# Side-chain swaps in a minibinder for a Marivirga OmpH family protein

A glutamate on one of the target's helices sat amid a cluster of binder side chains, a charged spot on a long, glutamine-rich surface. The target was an OmpH family outer membrane protein from Marivirga, and the binder an 80-residue miniprotein. All structures and outcomes here came from structure prediction rather than measurement, and real binding may differ.

Target sequence: MKRILIIMLALGLAINLNAQNVKIGYTNADYVLSLMPESKEVQSQIQAYEKQFSNTIQQKVQTFQQKVAEYQQNAPTMTDQVRTDKEMELQAEQQSLQKFQQDAEQSIMRKQQELYEPLYEKIQNAIDKVAEENGFTHIVRAEAMLYIADEDNGNISDMVLRKLGVEPPVDDAE

Starting binder: MIELIIKLLTGVIAAVEEDLEAEREKQEKLRELRSGRDGPLPVGFYIRMYESSIRRRRKWREPYIEAMFGSIERLIEALE

Computed backbone of the complex, before any changes:
């Protein structure tokens, strides 16, 4: 009788010990990204890429203005055929400038996605490893948290940064 | 010259309308993203990408409009 009771108590305790515990962590991937040295390099590359397009657009605008001025000055002395050819050239240049701006915008957006995507993948891999090593069952976006207890230690951002080889900033140190 | 002025003006209007429509599409994307819909990258990335796109379109549109209308005004003055 006593041995059966002890076994049933041990089984009840073992069942409780095997109960799955939820451990929720949180982080902001964009915060982590902003502190990665690779992020600064990507930002610089995109800025340089955009600058090249902006410079070319500025040159095309100036060239168009110069061609209009030349057309205005020379139009009274042009034959009808030459005048028509120059007018078609100006219309084509205006359209080419518009298309270049559209293509440039699409190219910059594509470049942004291409350069940032592997960084976010790297962050996700670090999040996964931190969660596995520390027994978290779920990691959520920090910005989705409406309440966090005062004694909570679920912010994994510093651990994710260290996993990535980045020293977290010291908020309260002198 | 009059025909050129009309064609250049029509071209500017068409270009600005197309650019404004592309901006409206990106503003609609921003509204969808702010309502909590996600893509393959984090929502914050898409928000910043579309915000930068809108700023860039406006940055390029202003000098384009100024140059095109300035050129058209020059041609109109030559008619006088």

That glutamate, the target's Glu105, met binder Ser53, Arg56, Arg57 and Trp60 on helix 2. Binder helix 1 ran from the target's Tyr71 toward Met109, and the binder's loop approached the target's Tyr120. Each trial made paired swaps in the template, the best binder so far, which changed only when a variant beat it.

## Trial 1: Glu18 to Gln, Tyr64 to Phe

This variant was predicted to associate about as readily as the template. On helix 1, Gln18 kept the hydrogen bond to target Gln98 but lost that to Gln102. On helix 2, the new phenylalanine still rested against target Leu97, suggesting that the tyrosine's hydroxyl added little.

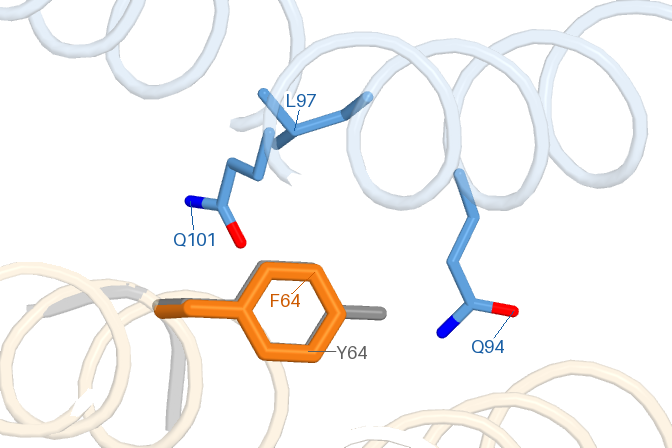
Binder Tyr64 to Phe near target Gln94, Leu97 and Gln101, with the old side chain gray, the new one orange and target residues blue. Dashes in these pictures mark polar contacts in a single prediction; the discussion ignores those that don't recur across predictions.

## Trial 2: Glu18 to Asp, Leu75 to Ile

Against the template, the computed outcome was flat for binding. The shorter Asp18 lost the hydrogen bonds to target Gln98 and Gln102, which were apparently dispensable. Ile75, late in helix 2, gave up target Gln72 but kept hydrophobic contact with Val68 and Tyr71.

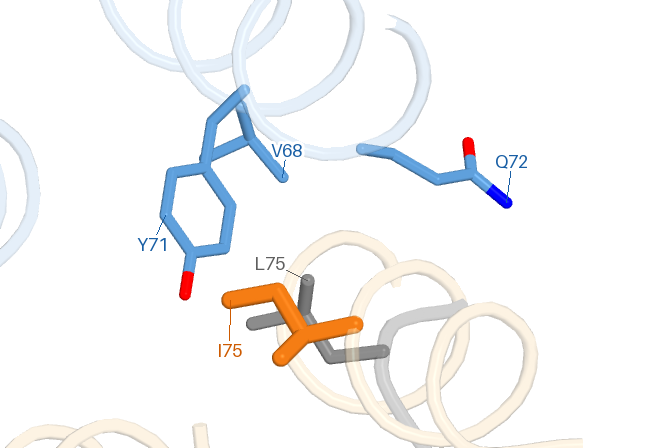
Binder Leu75 to Ile beside target Val68, Tyr71 and Gln72.

## Trial 3: Val12 to Lys, Arg57 to His

The modelled interaction was greatly weakened. Binder position 12 only grazed target Gln94, before and after. His57, shorter than arginine and mostly uncharged, lost target Glu105, while binder Trp60 lost Ser54, Gln101 and Glu105. That loosening may explain the drop, though Lys12 could also have contributed.

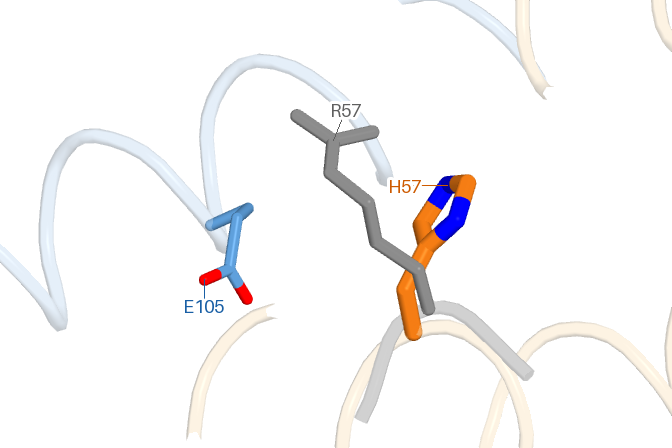
Binder Arg57 to His near target Glu105.

## Trial 4: Ser53 to Lys, Ala67 to Asn

Predicted affinity was maintained. Lys53 traded a hydrogen bond with target Glu105 for packing against Glu105 and Met109. Further along helix 2, Asn67 reached target Val61 and hydrogen-bonded to Gln65, which alanine had simply touched. Binder Arg57 lost Glu105, perhaps offsetting these gains.

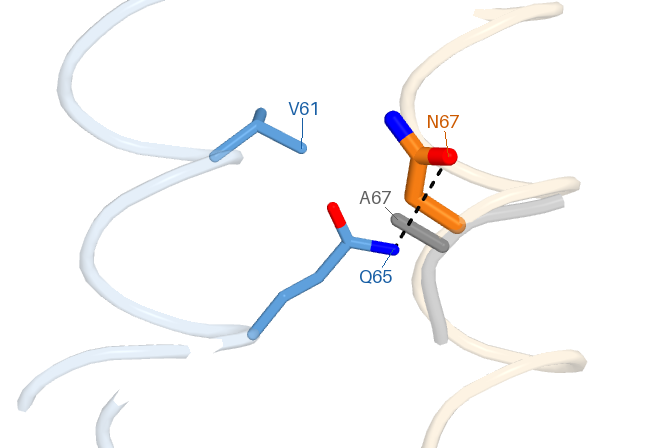
Binder Ala67 to Asn beside target Val61 and Gln65.

## Trial 5: Met49 to Pro, Leu75 to Phe

This variant was expected to associate less readily than the template. Pro49 kept target Met109 but lost Gln113, and proline tends to disrupt helices. Phe75 lost target Gln72, while binder Leu4 and Leu8 left target Tyr71 and Phe64, so the bulky ring may have displaced helix 1.

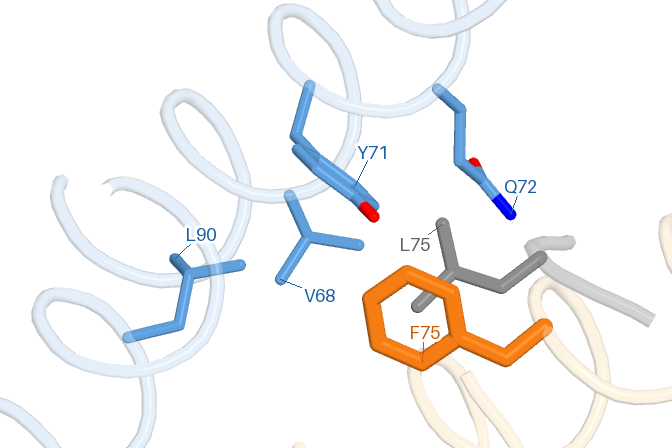
Binder Leu75 to Phe among target Val68, Tyr71, Gln72 and Leu90.

## Trial 6: Arg56 to Lys, Leu75 to Phe

The computed outcome was strongly negative for binding. Arg56 had formed salt bridges with target Glu50 and Glu105 and leaned on Ile108. Lysine, lacking the broad guanidinium group, held only Glu50. Phe75 retained only target Tyr71, so both swaps may have hurt.

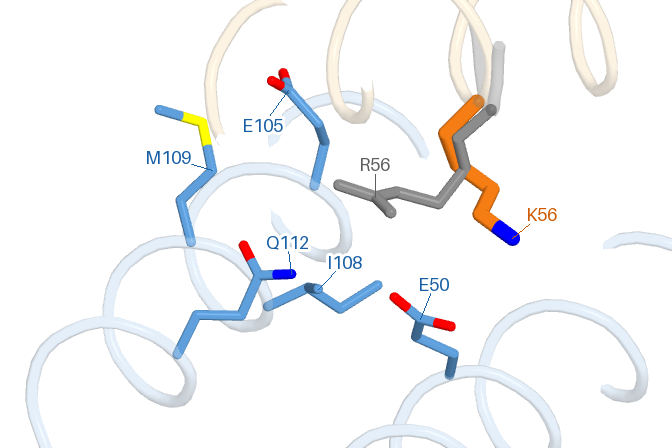
Binder Arg56 to Lys among target Glu50, Glu105, Ile108, Met109 and Gln112.

## Trial 7: Met49 to Phe, Ala67 to Ser

The modelled interaction was strengthened, and this variant became the template. Phe49 stayed against target Met109 and exchanged Gln113 for Gln112. Ser67 touched target Gln65 as alanine had. These small shifts did not clearly explain the gain.

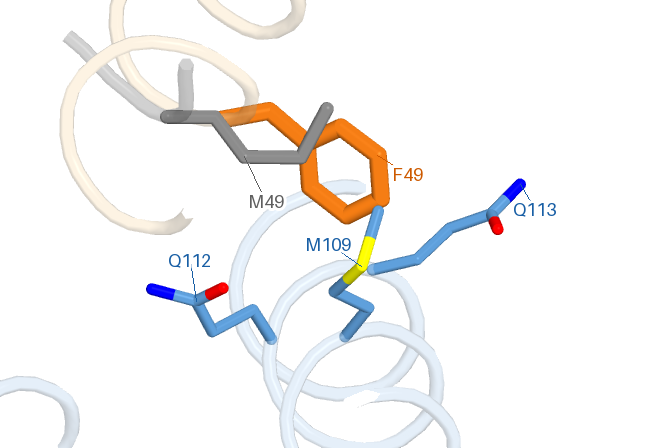
Binder Met49 to Phe beside target Met109, Gln112 and Gln113.

## Trial 8: Pro42 to Phe, Phe49 to Met

Predicted affinity increased, and both swaps were carried forward. In the loop, Pro42 had lacked any lasting contact in the template, whereas Phe42 nestled among target Ala29, Leu33, Tyr120 and Ile123. Nearby binder backbone gained hydrogen bonds to target Asp30 and Arg141. Met49 merely regained its original contacts, so burying the ring in this hydrophobic patch was the likelier cause.

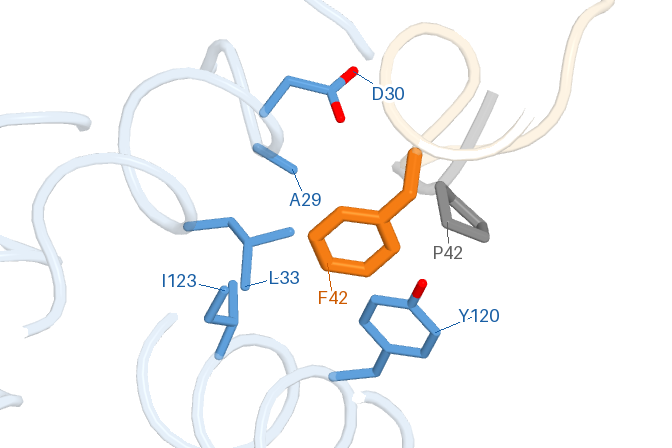
Binder Pro42 to Phe near target Ala29, Asp30, Leu33, Tyr120 and Ile123, with the old binder laid onto the new pose.

## Trial 9: Leu4 to Arg, Gly44 to Ala

This variant was predicted to associate far less readily than the template. Early in helix 1, Arg4 made a salt bridge with target Glu87, but abandoned Tyr71, Leu90 and Gln91 and approached the like-charged Arg83. Ala44 lost glycine's backbone hydrogen bond to target Asp30. Either loss could have mattered.

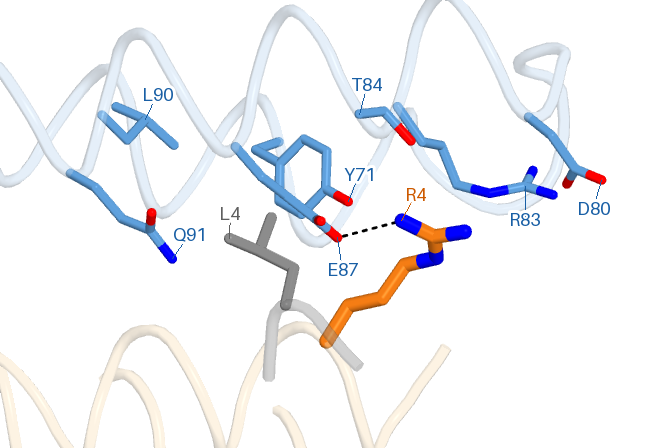
Binder Leu4 to Arg near target Tyr71, Arg83, Glu87, Leu90 and Gln91.

## Trial 10: Lys7 to Arg, Phe42 to Pro

Computed against the template, this pair was strongly negative for binding. Arg7 stayed beside target Gln91 and added a hydrogen bond to it. Pro42 reached only target Tyr120, and the loop's hydrogen bond from binder Arg37 to target Arg141 disappeared. Vacating the hydrophobic patch probably did the damage.

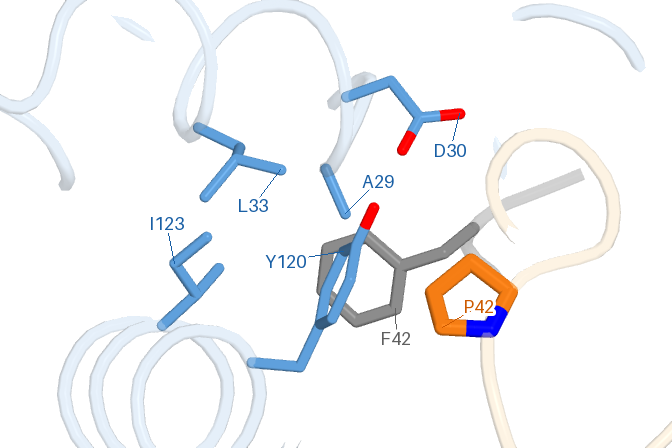
Binder Phe42 to Pro near target Ala29, Asp30, Leu33, Tyr120 and Ile123.

## Trial 11: Phe45 to His, Pro63 to Leu

The predicted interaction was strengthened, making this the new template. Early in helix 2, His45 kept target Asp30 and Tyr116, exchanged Gln112 for Leu33, and hydrogen-bonded to Tyr120, which phenylalanine's ring cannot do. Leu63 settled against target Val61, which proline had only brushed, and may have steadied the helix. The credit could not be divided.

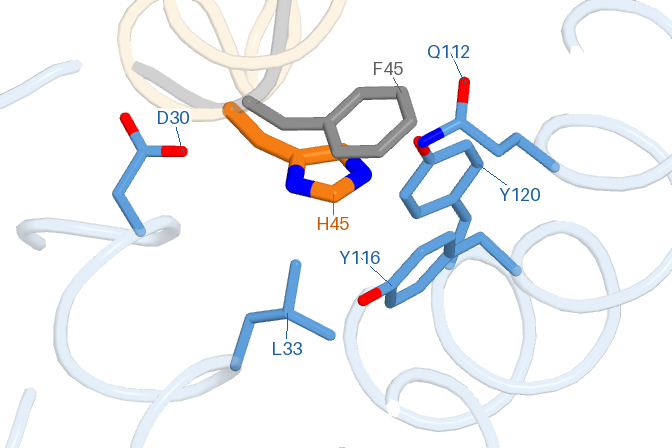
Binder Phe45 to His among target Asp30, Leu33, Gln112, Tyr116 and Tyr120.

## Trial 12: Phe42 to Pro, His45 to Phe

Predicted affinity decreased sharply. Pro42 again held only target Tyr120, and Phe45 lost Leu33 and the hydrogen bonds to Asp30 and Tyr120. Binder Gly44 also released Asp30. Leu63 remained but could not make up for these reversals.

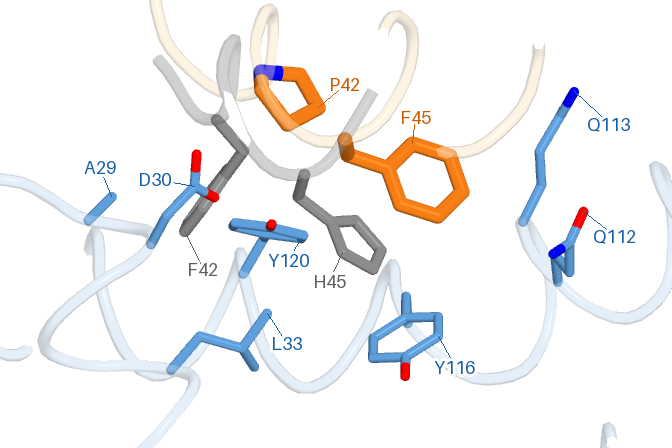
Binder His45 to Phe and Phe42 to Pro near target Ala29, Asp30, Leu33, Tyr116 and Tyr120.

## Trial 13: Leu4 to Lys, Arg57 to Glu

This variant was expected to associate much less readily than the template. Lys4 kept target Glu87 but left the hydrophobic Tyr71 and Leu90. Glu57 lost arginine's hydrogen bond to target Gln102 and placed negative charge beside Glu105. Lost packing and repulsion plausibly both contributed.

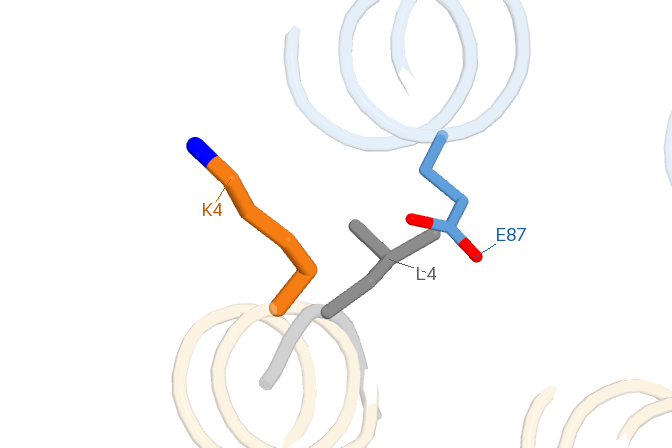
Binder Leu4 to Lys near target Glu87, with the old binder laid onto the new pose.

## Trial 14: Leu4 to Ala, Phe42 to Met

The computed outcome was negative for binding. The small Ala4 still touched target Tyr71 and Glu87 but fell short of Leu90. Met42 lay against target Glu117 and Tyr120, leaving Ala29, Leu33 and Ile123. Hydrophobicity alone seemed insufficient without suitable size and shape.

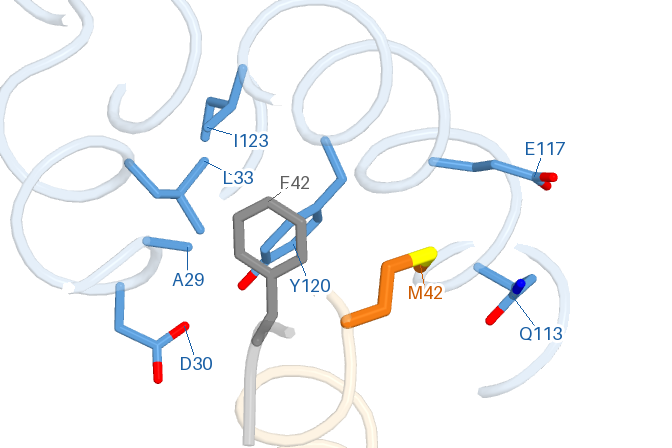
Binder Phe42 to Met near target Ala29, Leu33, Glu117, Tyr120 and Ile123.

## Trial 15: Lys7 to Leu, Trp60 to Arg

The modelled interaction was preserved. Leu7 touched target Gln91 as lysine had. Arg60 surrendered tryptophan's contacts with target Phe53, Ser54, Ile57, Ala104 and Ile108, but stayed near Gln101 and formed a salt bridge with Glu105. Charge pairing may have compensated for the lost packing.

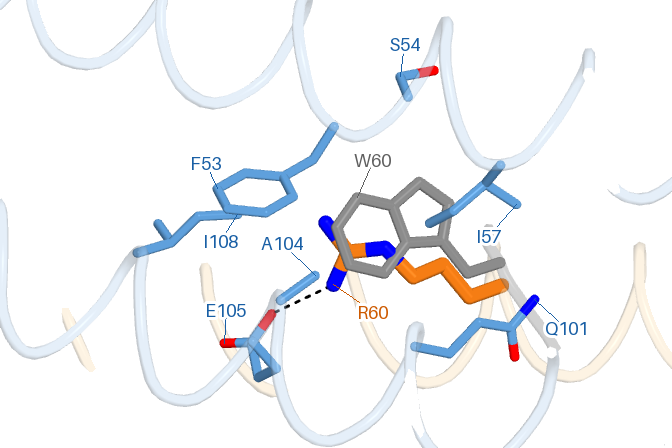
Binder Trp60 to Arg among target Phe53, Ile57, Gln101, Glu105 and Ile108.

## Trial 16: His45 to Glu, Tyr64 to Phe

Predicted affinity held steady. Glu45 kept target Asp30, Leu33 and Tyr116 and hydrogen-bonded to Gln112 instead of Tyr120, suggesting that another polar residue could serve here. The binder's Phe64 retained target Leu97 and Gln98 and added Gln94.

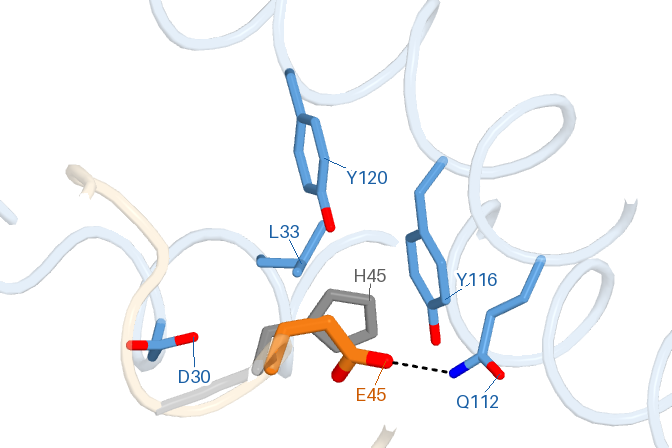
Binder His45 to Glu among target Asp30, Leu33, Gln112, Tyr116 and Tyr120.

## Trial 17: Gly39 to Leu, Arg57 to Phe

This variant was predicted to associate about as readily as the template. In the loop, Leu39 replaced a backbone hydrogen bond to target Arg141 with packing. Phe57 lost the hydrogen bond to target Gln102 but stayed against Glu105, so positive charge there appeared optional.

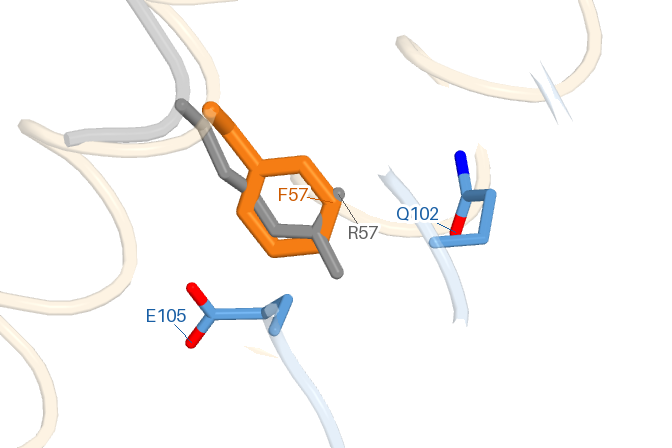
Binder Arg57 to Phe beside target Gln102 and Glu105.

## What this target wants from a binder

The best design came from trial 11 and carried Pro42 to Phe, Phe45 to His, Pro63 to Leu and Ala67 to Ser. It was predicted to bind far better than the starting binder, with a confidently modelled interface.

Final binder: MIELIIKLLTGVIAAVEEDLEAEREKQEKLRELRSGRDGPLFVGHYIRMYESSIRRRRKWRELYIESMFGSIERLIEALE

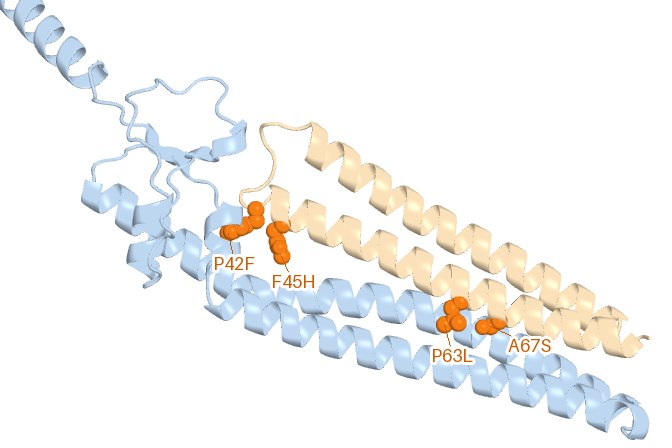
The final complex, with the target pale blue, the binder pale orange and side chains that differ from the start as orange spheres.

The predictions favored hydrophobic anchors at both ends of the site: binder Phe42 among target Ala29, Leu33, Tyr120 and Ile123, and binder Leu4 against target Tyr71 and Leu90. Between them, they favored binder Arg56 bridging target Glu50 and Glu105, a polar residue at binder position 45, and Leu63 beside target Val61. Binder position 75 suited leucine or isoleucine. Position 60 accepted tryptophan or arginine, and position 57 arginine or phenylalanine, all in contact with target Glu105. Binder positions 7, 18 and 64 appeared forgiving.

Since swaps came in pairs, the warnings are inferences. The predictions argued most consistently against replacing binder Phe42 with proline or methionine, shrinking or charging Leu4, and putting phenylalanine at position 75. With less evidence, they disfavored binder Lys12, Ala44, Pro49, Lys56, and histidine or glutamate at position 57.